The binder covers a largely nonpolar surface on an antibiotic biosynthesis monooxygenase from Ilumatobacter sp., where helices, strands and loops present methionine, leucine, alanine and glycine alongside a few polar residues. The binder's second helix supplies most of the contacts, with support from its third. All structures here are computed, and the effects on binding are predictions from scoring those structures, not measurements.

Target sequence: MSKISLIAKITAADGKSTDLRDALGRLVAAADEEDGLEVYSAHAANDEPGTFYFFELYRDGDALSTHGQSEAMKAAMAAVGECLGGAPELTMMTPVVAKGLDL

Starting binder sequence: MSRRERRRRRFQRALENPFLQFWYAMLAAYYRRAARDGEDEERAEDELLEEMERFADKVERALRQ

Here is the predicted structure of the unmutated complex.
Amino acid sequence: MSKISLIAKITAADGKSTDLRDALGRLVAAADEEDGLEVYSAHAANDEPGTFYFFELYRDGDALSTHGQSEAMKAAMAAVGECLGGAPELTMMTPVVAKGLDL
Amino acid sequence: MSRRERRRRRFQRALENPFLQFWYAMLAAYYRRAARDGEDEERAEDELLEEMERFADKVERALRQ
């Protein structure tokens, strides 16, 4: 099975950028339990305050399908939802080449 | 079939997918907050289900490729 990558664009509601950043940190901390989730990182958009891009790399489709099932992950995602200024934008991708990723 | 029944069935199907259950936690919190802020609760629930279906479509297409 080939690996799967995705990007999620996540934008905080007015005044919630710090809370959103904190909630994203909880997501990353909780992800340590997921063996097949190989990269899980949040990046602040320099030109769009309060907007973050989440990059994720999964070992295969099974890892993707089981992502986020722990109670800690579910709680962190609910906290993210409380901070949102709009629905996130999800882009599913297939890794092609990389430096720094184990494809 | 009534609008309410179609919405319920779409919601049930979305919850059968483990990946969608994860996204549901985030989206439900967002849309429930919007409803608390004065939006129509039925509209907020309908939008939640539509977004869940869009996420599911993207994921399913990616897994088939």

Each step alters the running best, initially the starting design. Substituted positions always belong to the binder.

## Step 1: positions 27 and 29

L to V at position 27 is paired with A to N at position 29, both in the second helix. Binder L27 rests against target P88, and A29 against target A78, G81 and E82. The pair leaves predicted binding about the same and is not kept. V27 retains its contact and N29 hydrogen bonds to target E82, but binder R33 loses its bond to that residue's backbone, so gains and losses may cancel.

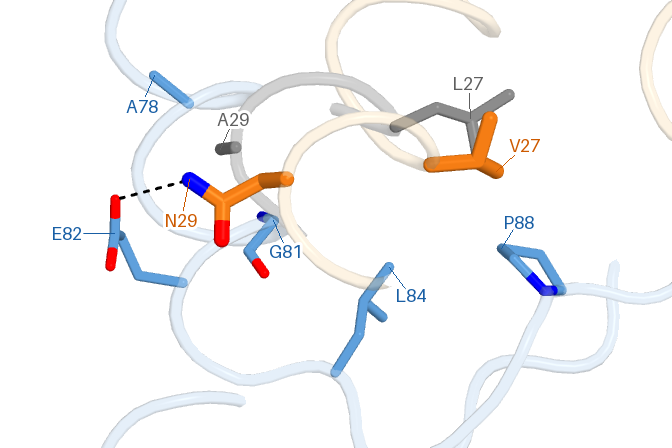
L to V at position 27 and A to N at position 29, with old side chains gray, new ones orange and target residues, including G81, E82 and P88, blue. Here and below, any dashes link polar atoms that lie close in one sampled model; the text goes by what most predictions agree on, which may be fewer bonds.

## Step 2: position 62

A to S at position 62 adds a hydroxyl to a third-helix residue touching target M92. The variant is level with the running best by the score, and alanine stays. Serine also touches M92, apparently without finding a hydrogen-bond partner on the target.

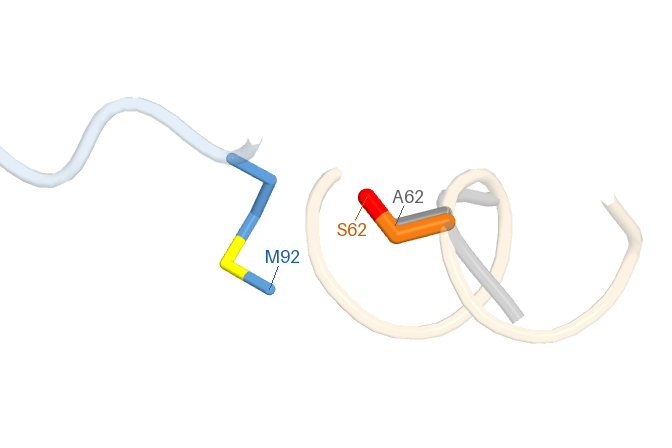
A to S at position 62, beside target M92.

## Step 3: position 62

A to K at position 62 replaces the same alanine, next to target M92, with a long, charged side chain. By the model, binding is about as likely as before, so the substitution is set aside. Lysine reaches target I4 and M92 and hydrogen bonds to T94 and the M93 backbone. The cost of immobilizing a flexible side chain may offset these gains.

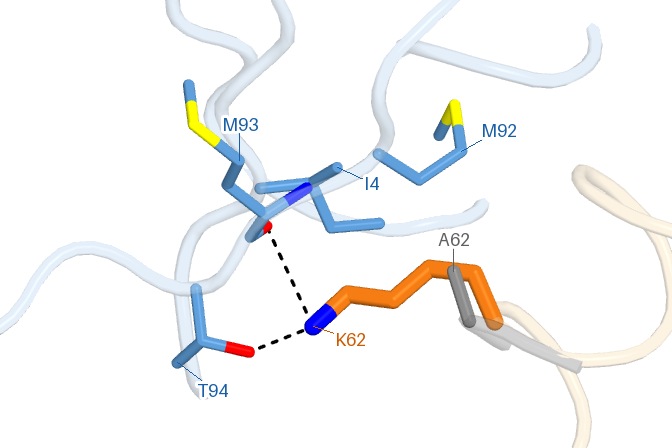
A to K at position 62, with target I4, M92, M93 and T94.

## Step 4: position 25

A to I at position 25 enlarges a second-helix residue that only grazes target K74, M77 and A78. The substitution is predicted to strengthen binding and enters the running best. Isoleucine sits firmly against all three, probably filling space that alanine leaves open along the target helix. Elsewhere, binder Q65 gains a hydrogen bond to target T94.

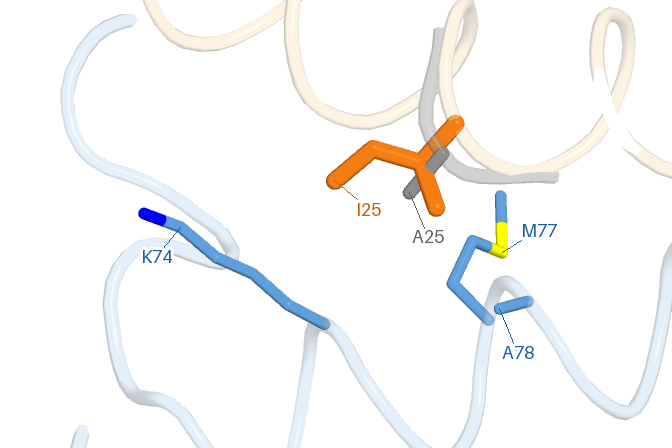
A to I at position 25, facing target K74, M77 and A78.

## Step 5: position 26

M to Y at position 26 changes a second-helix residue nestled among target M77, V80, L84 and P88. This design is inferior by the score and is dropped. Tyrosine cannot be placed reliably, so contacts offer no explanation, although a rigid ring with a polar tip may suit this nonpolar pocket less well than flexible methionine.

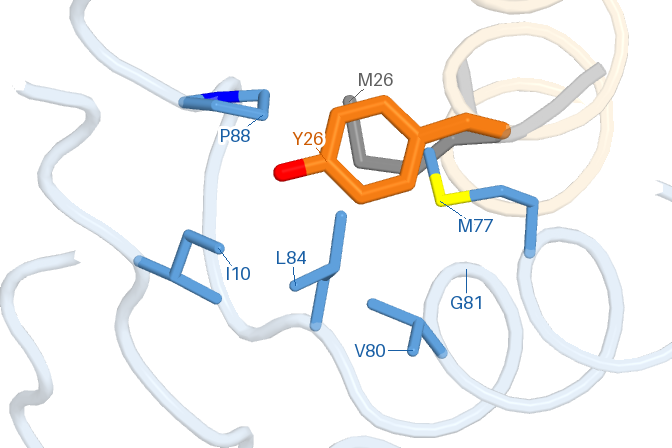
M to Y at position 26, with target M77, V80, L84 and P88.

## Step 6: position 25

I to M at position 25 exchanges the branched side chain lying on target K74, M77 and A78 for an unbranched one. The model rates the variant less likely to bind, and isoleucine remains. Methionine loses M77 and merely brushes the other two, suggesting that shape matters here as well as hydrophobicity.

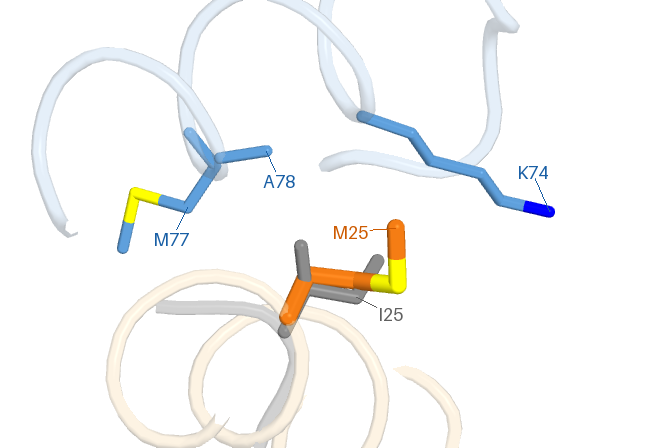
I to M at position 25, near target K74, M77 and A78.

## Step 7: positions 26 and 65

M to W at position 26 accompanies Q to S at position 65. M26 occupies the pocket of target M77, V80, L84 and P88, while the terminal Q65 hydrogen bonds to target T94. Together the substitutions are predicted to weaken binding, and neither is retained.

Tryptophan additionally reaches target I10 and L27 and bonds to the M77 backbone. However, binder I25 loses target K74 and A78, binder R33 loses its bond to the target E82 backbone, and S65 makes no lasting contact. The bulky ring may displace its neighbors, though its effect cannot be separated from that of S65.

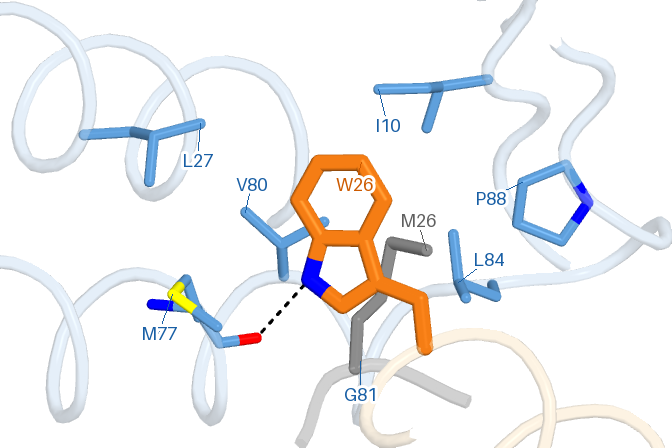
M to W at position 26, among target I10, L27, M77, V80, L84 and P88.

## Step 8: position 51

E to W at position 51 puts a large aromatic group in the third helix, where glutamate touches target A87. The score is essentially unchanged, as is the running best. Tryptophan spreads over target A87, P88 and L90 and bonds to the P88 backbone. Binder W23 meanwhile loses target A8 and P88, so the two rings may compete for the same surface.

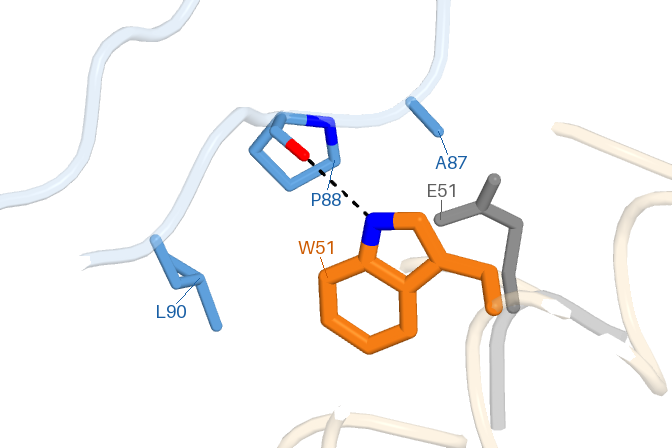
W in place of E at position 51, with target A87, P88 and L90.

## Step 9: position 62

A to V at position 62 introduces branching at the contact with target M92. Predicted binding hardly moves, and alanine is again retained. Valine adds target I4, while binder Q65 loses its bond to target T94. With serine and lysine also neutral, this position appears permissive.

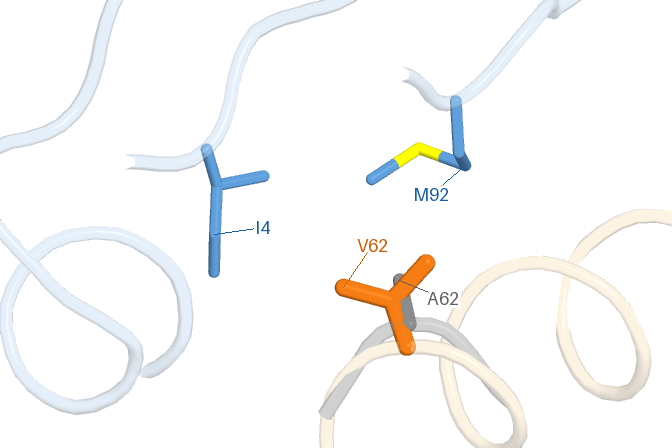
A to V at position 62, beside target I4 and M92.

## Step 10: position 51

E to D at position 51 shortens the acidic side chain that meets target A87. The result is superior by the score and becomes the running best. Aspartate only skims A87, while binder L27 now lies against it and binder R33 reaches target K16. A shorter residue may let the second helix settle more closely, which would fit the lack of benefit from tryptophan.

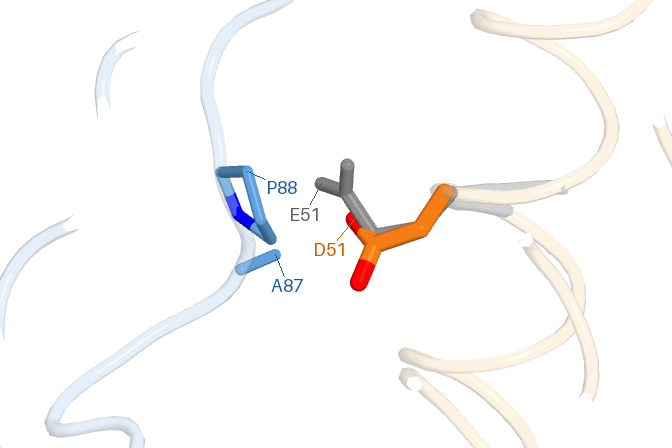
E to D at position 51, near target A87 and P88.

## Step 11: position 22

F to Q at position 22 replaces a second-helix ring contacting target H67, G68, M73 and M77 with a polar amide. By the model, this design is about equally likely to bind, and it is not carried forward. Glutamine keeps G68 and M77 and hydrogen bonds to the G68 backbone, while binder W23 loses target M77. The ring seems to contribute little net benefit.

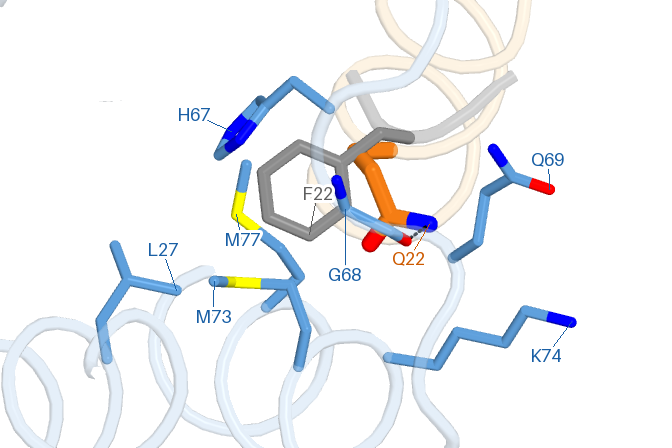
F to Q at position 22, with target H67, G68, M73 and M77.

## Step 12: position 16

E to D at position 16 shortens a first-helix residue that has no persistent contact with the target. The substitution is predicted to weaken binding and is discarded. Aspartate makes no stable contact either, so the interface does not explain the result. Its lower helix propensity may destabilize the binder locally.

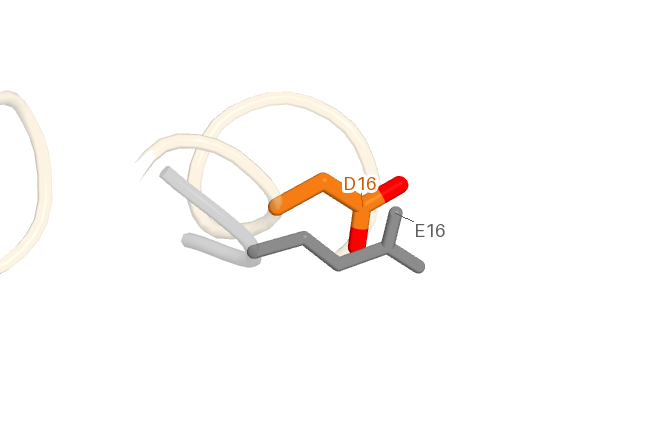
E to D at position 16, with no target residue close enough to be drawn.

## Step 13: positions 23 and 27

W to F at position 23 and L to W at position 27 move tryptophan one turn along the second helix. Binder W23 touches target A8, M77, P88 and L90, and binder L27 touches target A87. The combination is inferior by the score, so both original residues stay.

F23 keeps only target M77 and L90, while W27 covers target P88 and L90. Binder R33 also sits close to the like-charged target K16. Lost reach toward target A8 and charge repulsion are plausible causes, but neither substitution is tested alone.

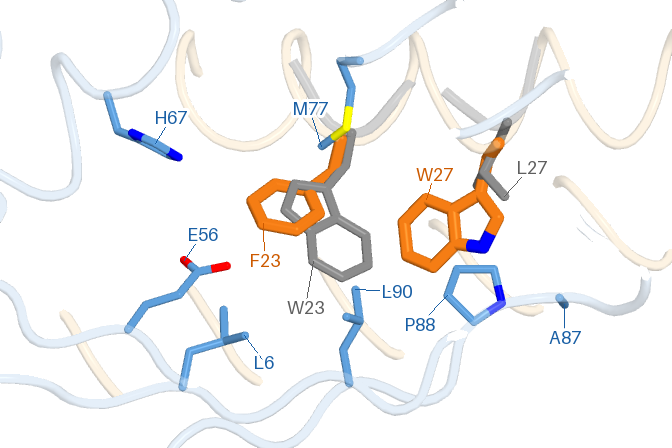
W to F at position 23 and L to W at position 27, with target M77, A87, P88 and L90.

## Step 14: position 22

F to A at position 22 removes the ring lying across target H67, G68, M73 and M77. Predicted binding is little altered, and the running best stands. Alanine touches only M77, reinforcing the inference that phenylalanine is dispensable despite its broad contact.

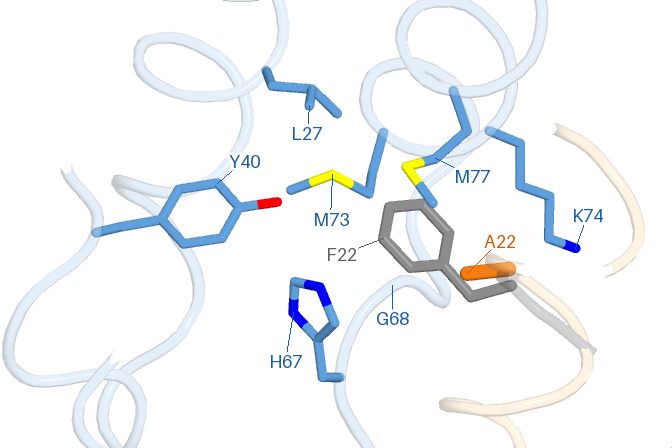
F to A at position 22, facing target H67, G68, M73 and M77.

## Step 15: positions 18 and 22

P to G at position 18 is combined with F to L at position 22. At the start of the second helix, P18 touches target S65 and Q69 and bonds to Q69 through its backbone; F22 contacts target H67, G68, M73 and M77. The model finds this design more likely to bind, and both substitutions join the running best.

G18 forms a backbone-to-backbone hydrogen bond with target S65, and L22 keeps the ring's partners while adding target K74. Binder N17 also bonds to target S65, and binder F19 gains a backbone bond to target L64 and contact with L90. The start of the helix probably seats better, though the credit cannot be divided between the substitutions.

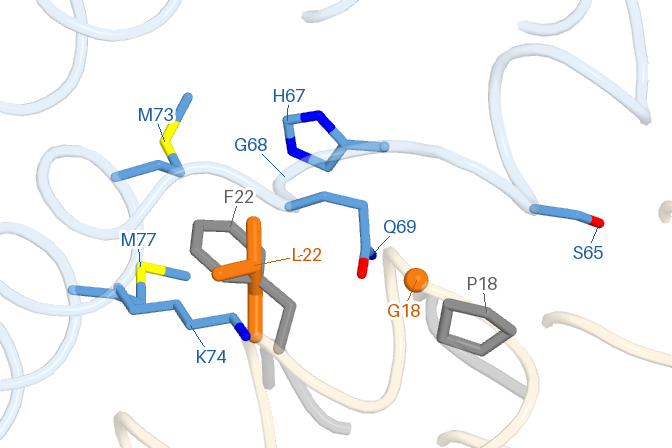
P to G at position 18 and F to L at position 22, with target S65, H67, Q69, K74 and M77.

## Step 16: position 58

K to L at position 58 removes the charge from a third-helix residue that lies on target L90 and bonds to its backbone. The designs are comparable by the score, and lysine is kept. Leucine preserves the packing without the hydrogen bond, suggesting that the bond is not essential.

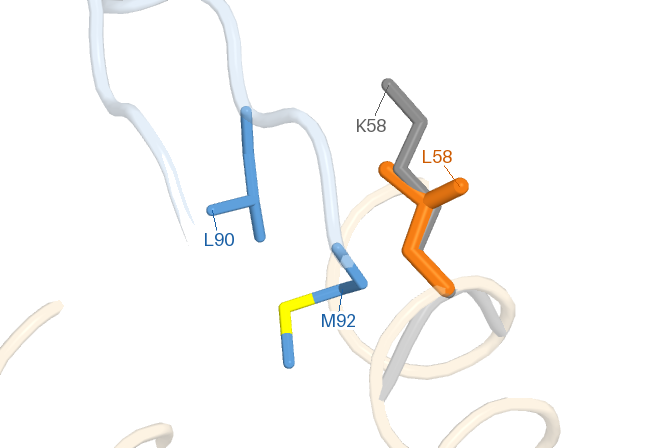
K to L at position 58, near target L90 and M92.

## Final design

The best design overall carries A to I at position 25, E to D at position 51, P to G at position 18 and F to L at position 22. It is far superior to the starting design by the score, and its interface is predicted with confidence.

Final binder sequence: MSRRERRRRRFQRALENGFLQLWYIMLAAYYRRAARDGEDEERAEDELLEDMERFADKVERALRQ

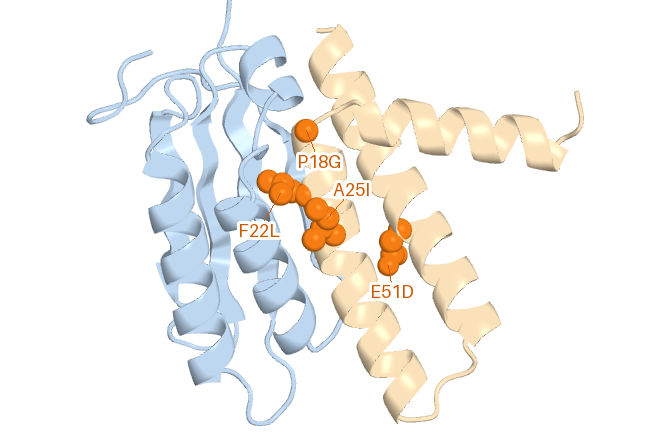
The final complex, with the target pale blue, the binder pale orange and side chains that differ from the start as orange spheres.

## What the predictions favor

The predictions favor a nonpolar face on the binder's second helix: F19 against target L6, L64 and H67, W23 against target A8, P88 and L90, branched I25 against target K74, M77 and A78, and flexible M26 beside target V80 and L84. Further along, binder Y30 covers target G85 and G86, while binder R33 and R36 engage the backbone and charge of target E82, respectively.

Glycine at binder position 18 is favored together with leucine at 22, as is a short aspartate at 51. Positions 22, 58 and 62 tolerate the alternatives tried, and extra contacts alone do not ensure stronger predicted binding. The predictions argue against methionine at 25, tyrosine and possibly tryptophan at 26, aspartate at 16, and moving tryptophan from 23 to 27.